Biochemist: The target is a bacterial ACT domain-containing protein, possibly just one domain of it: MNKNILIVSIKHRNRTAGLFQKSLTKWGCLIKTRIGIHDAVLDKCSDRGLIILELVGKKQDALKMYSEIRKIKDLKVKLVSIS

The starting binder is an antibody Fv, numbered sequentially along VH and along VL: VH: QVQLVQSGAEVKKPGSSVKVSCKASGGSLYDHLVGWVRQAPGQGLEWVGSVISSVGLFNYARKFQGRVTITADKSSNIAYMELTSLRFEDTAVYYCARGALGALSDGITEFFDFLAVWGQGTTVTVSS VL: QSALTQPPSASGSPGQSVTISCTGTYNNEDYRLEVSWYQQHAGKVPKLMIFEDDERPSGVPDRFSGSKSGNTASLTVSGLQAEDEADYYCSSEGDGPLSYVFGGGTKLTVL

Structure prediction before any mutation:
């Protein structure tokens, strides 16, 4: 089974959440699994985050989603494919 | 390693059309970004258009809208750029280039807003 | 973006470093864009030297480095050699998907 995984590093989580959440809603049918990982905190949740998105469907759809999400400011996005 | 080999030089009259081919070996074009970039004599690089044929995504530079068609044939592994209504200012070397993105490849996708592999270029001369 | 601005020329002596700039609109409140750099020797095809602002393809020497600060991207060529004499173009996403914009090019001369 082909696996397409988006790895999203968020620098300013609180500031960018709106645009990123709108994108996730738009692509909601493509997302099988969403895993959020926050940095360790000394006294609160960090403004940084890591999100892993396991996608369904073909790599072509993953590419469309990837190309949109990677443009959002303060995100670093990688697409990993394993077949 | 992917190699791109383009068709030979063309001499055309104004108002005619040219179709340049770009054949890949060692890799696929159909599932990859294929871009066309031209360079007029003594000038810089100018983007003409791009396609990812497998997903039906394409875009052309505004100045070529309506005159250019870019395609890739899956079975032959050849990409084409056709430019119609040729003008004197269309005289240039036309390059095909492929992004690193592979729809069927394993691993990390290198983003396709850059052109990793280039053909040798095809000189198109428009003269009366 | 709609335009990328490069100096028309740059020069340096063998062994020195040269930095070529590329000014565009890489950042605004909603998005950021990445830059790529291409080298073209006279009469030859362009070659990708840097992508994603600062990444080198396999086979490109580490004396070529890229950076970006605000709306200015930079290509630095250290330890200049005679074979570095070439034209250098920056490139970034243009208006819309799959579109590209190239800078006007910088002719690097090794003195």
């Amino acid at each position: 089974m082909n696996k397409n995984i988006l790895i999203v590093s968020i620098k300013h989580r609180n500031r960018t959440a709106g645009l990123f959440q709108k994108s996730l809603t738009k692509w909601g049918c493509l997302i099988k699994t969403r895993i959020g990982i926050h940095d360790a905190v000394l006294d609160k949740c960090s403004d940084r985050g890591l999100i892993i998105l396991e996608l369904v469907g073909k790599k072509q759809d993953a590419l469309k989603m990837y190309s949109e999400i990677r443009k959002i400011k303060d995100l670093k996005v990688k697409l990993v494919s394993i077949s | 390693q992917v190699q791109l080999v383009q068709s030979g030089a063309e001499v055309k009259k104004p108002g005619s059309s040219v179709k340049v081919s770009c054949k890949a070996s060692g890799g696929s074009l159909y599932d990859h970004l294929v871009g066309w970039v031209r360079q007029a004599p003594g000038q810089g690089l100018e983007w003409v258009g791009s396609v990812i044929s497998s997903v039906g995504l394409f875009n052309y530079a505004r100045k070529f809208q309506g005159r250019v068609t870019i395609t890739a044939d899956k079975s032959s592994n050849i990409a084409y750029m056709e430019l119609t209504s040729l003008r004197f200012e269309d005289t240039a070397v036309y390059y095909c280039a492929r992004g690193a993105l592979g729809a069927l490849s394993d691993g990390i996708t290198e983003f396709f807003d850059f052109l990793a592999v280039w053909g040798q270029g095809t000189t198109v001369t428009v003269s009366s | 973006q709609s335009a990328l601005t490069q100096p028309p020329s740059a020069s340096g002596s063998p062994g020195q470093s040269v930095t070529i700039s590329c000014t565009g609109t890489y950042n605004n409140e909603d998005y950021r864009l990445e830059v790529s750099w291409y080298q073209q020797h006279a009469g030859k095809v362009p070659k990708l030297m840097i992508f994603e602002d600062d990444e080198r393809p396999s086979g490109v020497p580490d004396r070529f480095s890229g950076s970006k600060s605000g709306n200015t991207a930079s290509l630095t060529v250290s330890g200049l050699q005679a074979e570095d004499e070439a034209d250098y173009y920056c490139s970034s996403e243009g208006d819309g998907p799959l579109s590209y914009v190239f800078g006007g090019g910088t002719k690097l001369t090794v003195l």

What is the site like?

Structural biologist: It spans helices, strands and loops, mixing basic and hydrophobic side chains. All structures and binding changes here are computed, not measured in a lab.

Biochemist: With E to I at position 34 of VL, in CDR-L1, does the binder hold on as well as before?

Structural biologist: Yes, and it is predicted to do better, so this becomes the baseline. The starting design cannot be placed reliably, whereas I34 grazes target R70. Shedding a charge may help, but such light contact explains little.

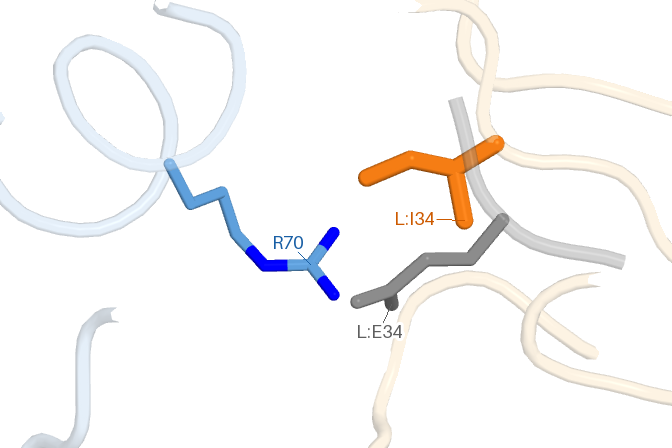
E to I at position 34 of VL beside target R70, with the old side chain gray, the new one orange and the target blue. In every panel, a dashed line is a polar contact in that particular model; the discussion ignores those that don't recur across predictions.

Biochemist: Does G to D at position 56 of VH, in CDR-H2, raise binding?

Structural biologist: No, predicted binding is flat, and glycine stays. Both residues hydrogen-bond to target Q60 through their backbone, which probably makes the side chain incidental.

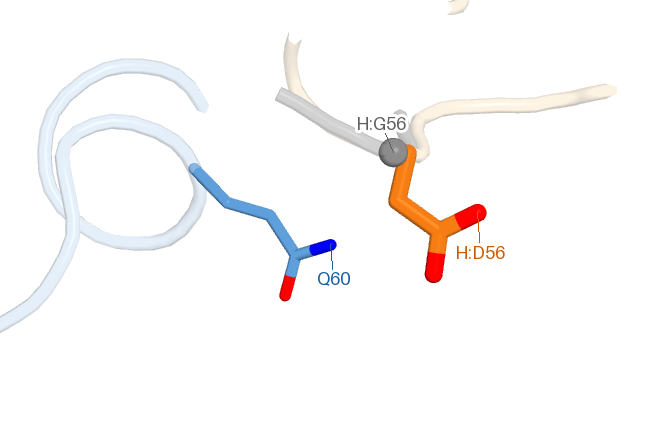
G to D at position 56 of VH, with target Q60.

Biochemist: Which binds more strongly, the baseline or L to G at position 57 of VH?

Structural biologist: They look equivalent in the predictions, so leucine stays. It rests against target Q60, L63 and K64, while glycine only brushes Q60. Rearranged hydrogen bonds between CDR-H3 and target S81 and S83 may compensate.

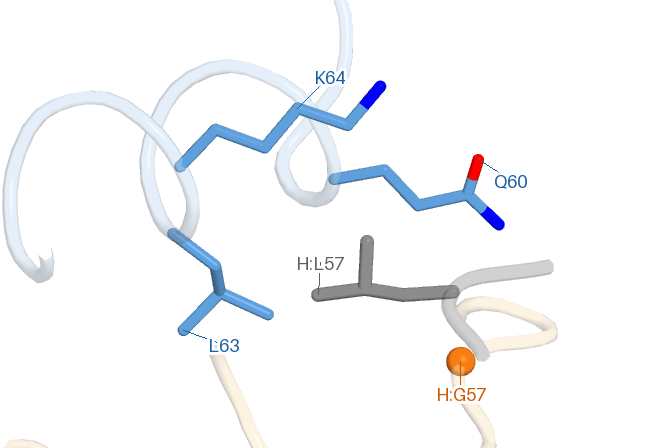
L to G at position 57 of VH, with target Q60, L63 and K64.

Biochemist: Does Y to P at position 31 of VL, in CDR-L1, strengthen or weaken binding?

Structural biologist: It is predicted to weaken it greatly, and is dropped. Tyrosine lies against target L19 and K71; with proline, no reliable binding arrangement emerges. Proline's ring restricts the backbone and may distort the loop.

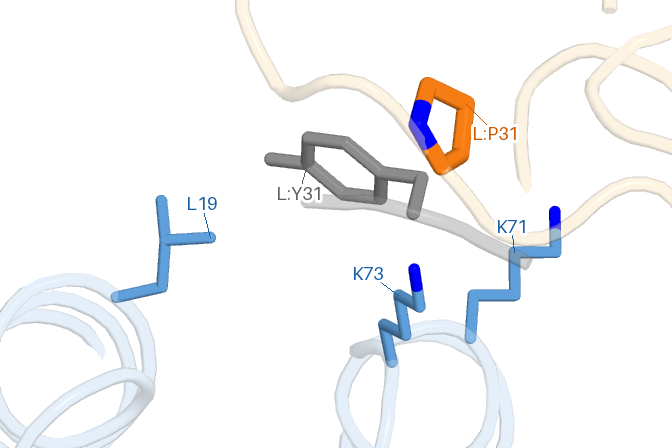
Y to P at position 31 of VL, with target L19, K71 and K73.

Biochemist: Would Y to G at position 31 of VL make a stronger or weaker binder?

Structural biologist: Much stronger, by prediction, and it is the new baseline. Glycine gives up the ring's packing and only skims target K71, but the binder shifts. VH L104 now meets target V80, and the backbone of VH G107 replaces VH D106 in bonding to target S83. Removing bulk may let CDR-H3 settle better.

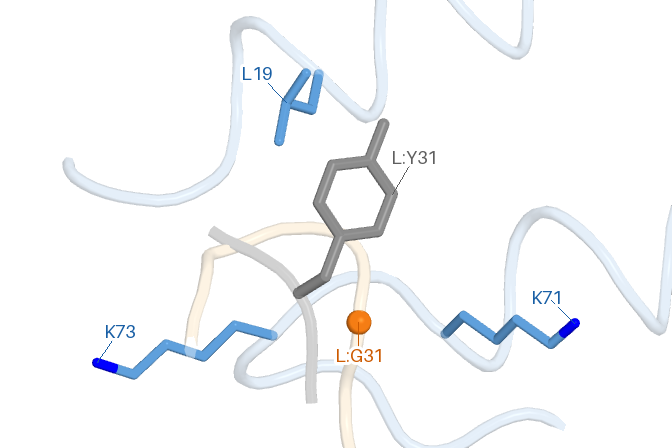
Y to G at position 31 of VL, with target L19, K71 and K73.

Biochemist: Does R to Q at position 32 of VL enhance affinity?

Structural biologist: Yes, computed affinity rises, and the substitution is carried forward. Both residues lie along target K71, I72 and K73 and bond to the backbone of K71 and L75. Glutamine adds hydrogen bonds to the backbone of target R70 and I72, while nearby VL D30 gains contacts with target L19 and K73. An amide both donates and accepts hydrogen bonds, which probably suits this exposed main chain.

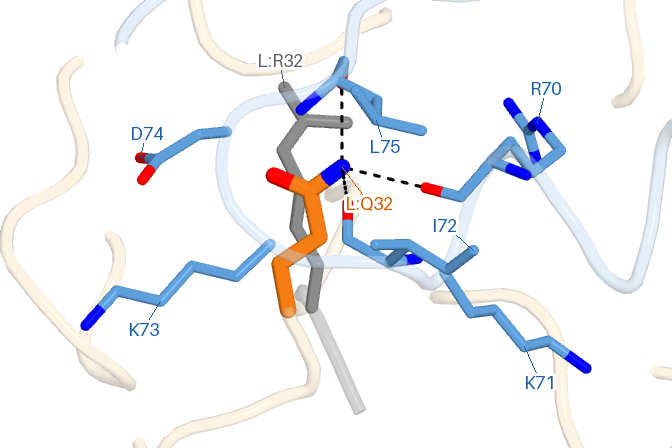
R to Q at position 32 of VL, with target R70 through L75.

Biochemist: On that baseline, does G to Y at position 31 of VL hold on as well?

Structural biologist: No, it is predicted to hold less well, so glycine remains. Tyrosine regains target L19 and K71, but VH L104 loses target V80 and VH G107 loses target S83. This supports the idea that the ring's local packing costs a better fit elsewhere.

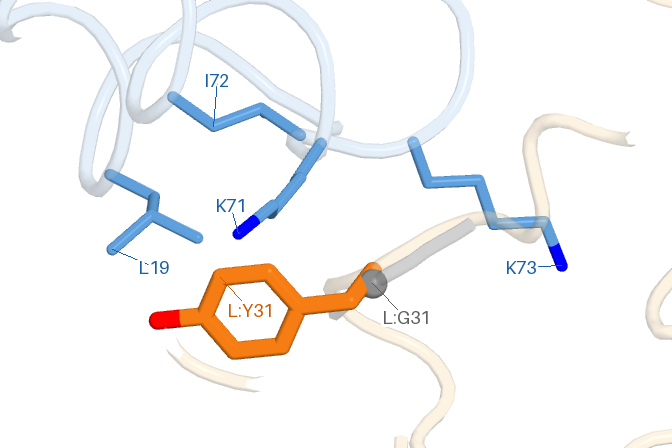
G to Y at position 31 of VL, with target L19, K71, I72 and K73.

Biochemist: Does T to S at position 109 of VH, in CDR-H3, raise binding?

Structural biologist: It doesn't; modelled binding is level, and threonine stays. Either residue pairs backbone to backbone with target S81, so the methyl group seems dispensable.

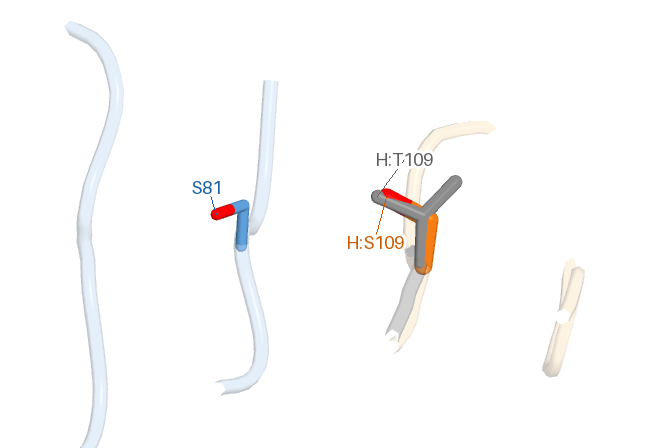
T to S at position 109 of VH, with target S81.

Biochemist: How does V to A at position 55 of VH, in CDR-H2, rank against the baseline?

Structural biologist: They are predicted to be equivalent, and valine is kept. Alanine loses packing against target Q60 but retains the backbone hydrogen bond to it and the contact with K59. VH I52 also reaches target L63, perhaps offsetting the loss.

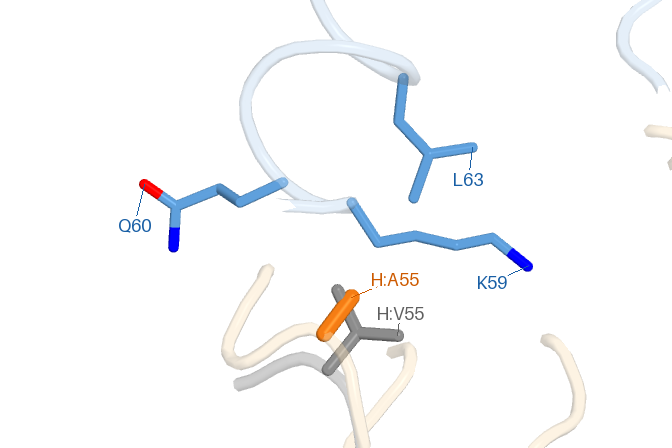
V to A at position 55 of VH, with target K59, Q60 and L63.

Biochemist: Is I to Q at position 108 of VH, in CDR-H3, expected to strengthen or weaken binding?

Structural biologist: The prediction is far weaker binding, so isoleucine stays. It nestles against target I82, whereas glutamine merely grazes S81. Neighbouring contacts with target V80 and S83 also vanish, and a new salt bridge from VL E52 to target R70 does not make up for them. The hydrophobic pairing probably anchors the loop.

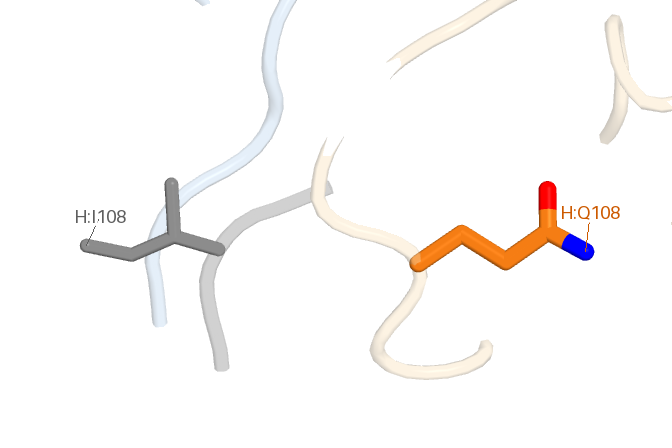
I to Q at position 108 of VH, with the old binder laid onto the new pose.

Biochemist: Would you call P to A at position 97 of VL, in CDR-L3, stronger or weaker?

Structural biologist: Neither; predicted binding is comparable, and the baseline stands. Proline touches target K64 and S67, alanine only K64, suggesting that the S67 contact matters little.

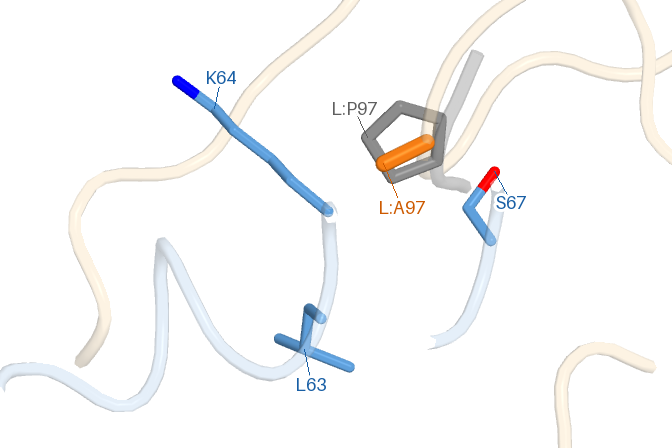
P to A at position 97 of VL, with target L63, K64 and S67.

Biochemist: Next door, does G to S at position 96 of VL enhance affinity?

Structural biologist: No, expected affinity is comparable, so glycine stays. It lightly touches target S67 and K71, and serine just S67. VL E93 loses its packing against both, at no apparent cost.

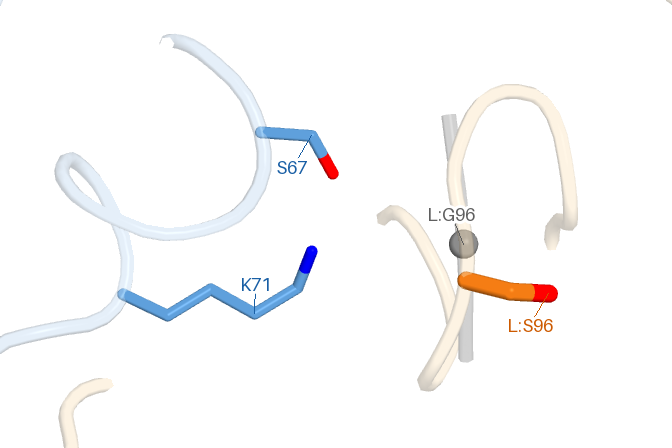
G to S at position 96 of VL, with target S67 and K71.

Biochemist: Does the variant with G to T at position 31 of VL hold on as well as before?

Structural biologist: Yes, just as well in the predictions, though glycine is retained. Both only skim target K71 and K73. Avoiding a bulky or rigid ring therefore seems more important than glycine's particular flexibility.

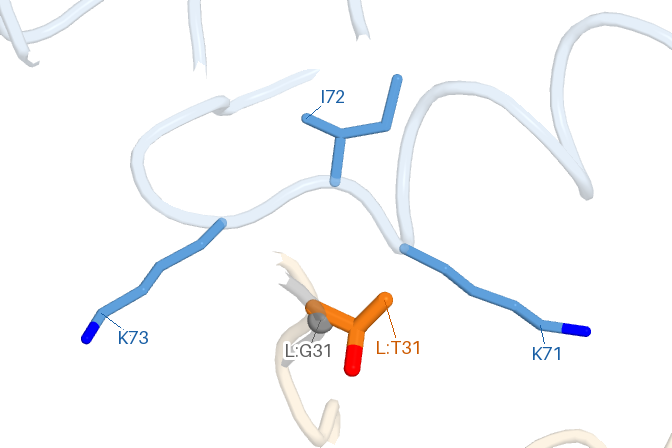
G to T at position 31 of VL, with target K71, I72 and K73.

Biochemist: Does P to Q at position 97 of VL raise binding?

Structural biologist: No, it lowers predicted binding and is set aside. Glutamine keeps target K64 and bonds to the backbone of L63, but loses S67, while VH G56 loses its hydrogen bond to target Q60. The longer polar side chain may nudge CDR-H2 out of place.

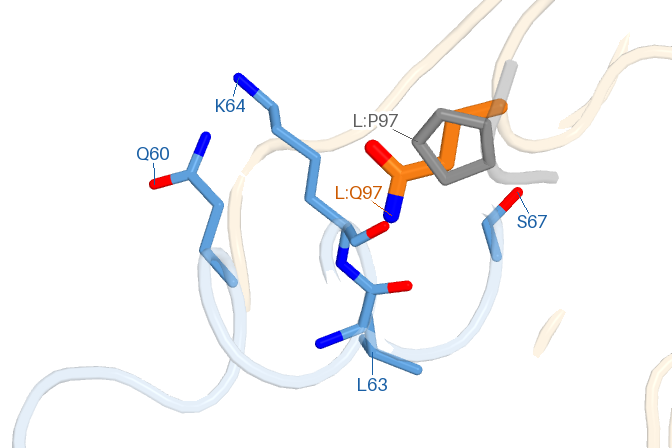
P to Q at position 97 of VL, with target Q60, L63, K64 and S67.

Biochemist: Which is stronger, the baseline or E to D at position 29 of VL, in CDR-L1?

Structural biologist: Neither, as modelled, so glutamate remains. Both acids sit at the fringe of target K73, where length appears unimportant.

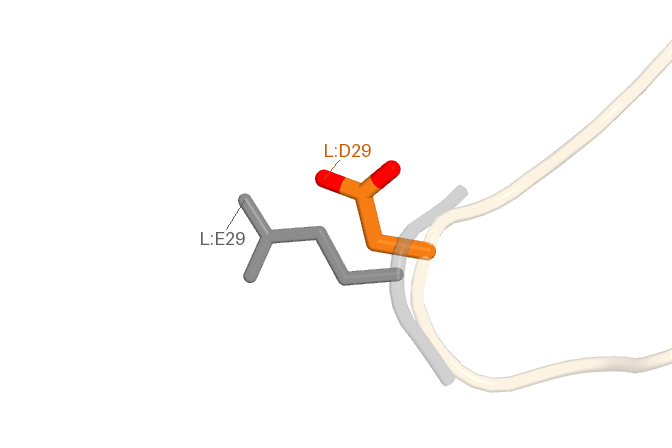
E to D at position 29 of VL.

Biochemist: Does Y to W at position 26 of VL, in the same loop, strengthen or weaken binding?

Structural biologist: Predicted binding stays about the same, and tyrosine is kept. Neither ring makes lasting contact with the target, so the larger one presumably has nothing to add.

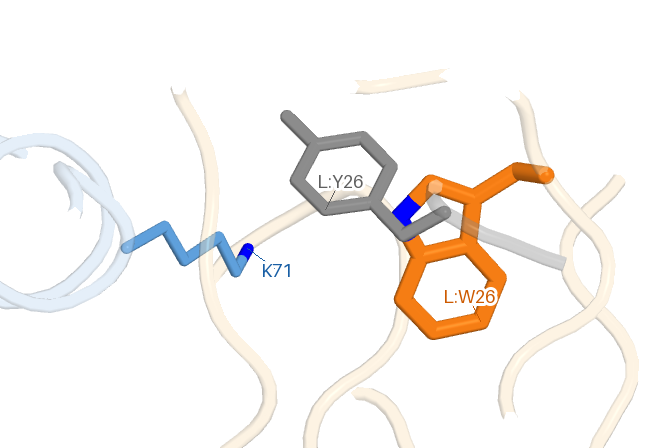
Y to W at position 26 of VL, with target K71.

Biochemist: Would P to V at position 97 of VL give a stronger or weaker binder?

Structural biologist: A comparable one, by prediction, so proline stays. Valine keeps target K64 and S67 and adds L63. Compact nonpolar residues seem interchangeable here.

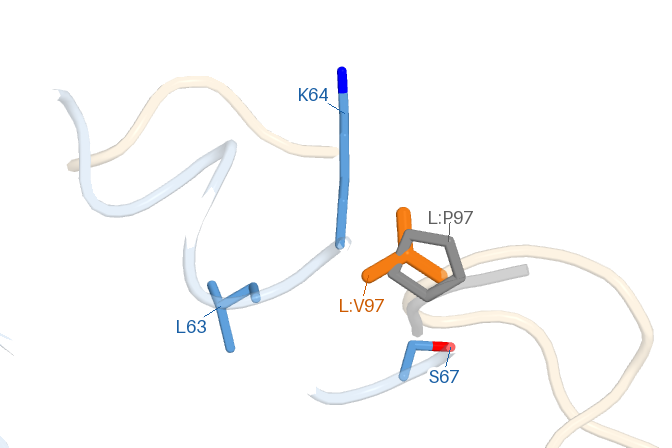
P to V at position 97 of VL, with target L63, K64 and S67.

Biochemist: Does Q to L at position 32 of VL enhance affinity?

Structural biologist: No, computed affinity falls sharply, and glutamine stays. Leucine still lies along target K71, I72 and K73, but every hydrogen bond from this position disappears, as do VH contacts with target K59, Q60 and I82. With arginine bonding less extensively than glutamine and leucine not at all, those bonds appear to be what counts.

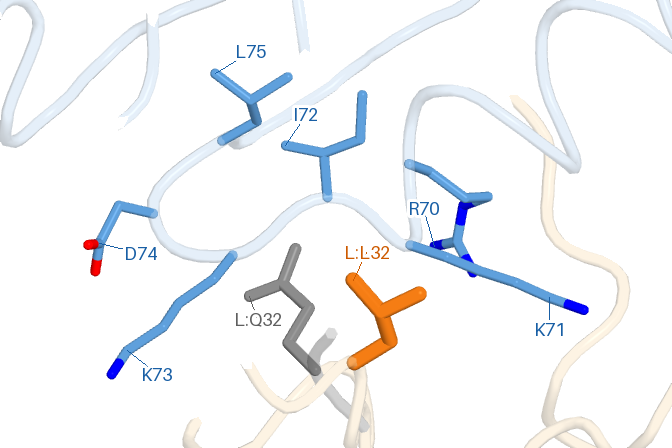
Q to L at position 32 of VL, with target R70 through L75.

Biochemist: Which design is best overall?

Structural biologist: The one with three VL substitutions: E to I at position 34, Y to G at position 31 and R to Q at position 32. It is predicted to bind far better than the start, with a confidently modelled interface: VH: QVQLVQSGAEVKKPGSSVKVSCKASGGSLYDHLVGWVRQAPGQGLEWVGSVISSVGLFNYARKFQGRVTITADKSSNIAYMELTSLRFEDTAVYYCARGALGALSDGITEFFDFLAVWGQGTTVTVSS VL: QSALTQPPSASGSPGQSVTISCTGTYNNEDGQLIVSWYQQHAGKVPKLMIFEDDERPSGVPDRFSGSKSGNTASLTVSGLQAEDEADYYCSSEGDGPLSYVFGGGTKLTVL

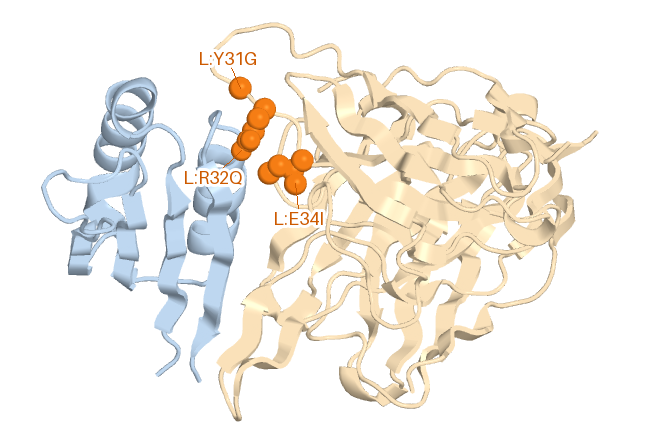
The final complex, with the target pale blue, the binder pale orange and the changed side chains as orange spheres.

Biochemist: What does this target want from a binder?

Structural biologist: The predictions favor hydrogen bonds to its exposed backbone, supported by hydrophobic packing. In CDR-L1, that means glutamine at VL 32, with glycine or threonine at 31 and isoleucine rather than glutamate at 34. In CDR-H3, they favor hydrophobic VH I108 against target I82, amid backbone pairing from VH G107, T109 and F111 to target S83, S81 and L79.

Acidic residues also meet the target's positive charges: VH E110 and VL E52 at K78, VH D113 at R70, VL E55 at K76, and VL E93 at R70 and K71. No variant tests those acids directly.

The predictions disfavor tyrosine or proline at VL 31, leucine at VL 32, and glutamine at VH 108 or at VL 97, where a compact nonpolar side chain fares better.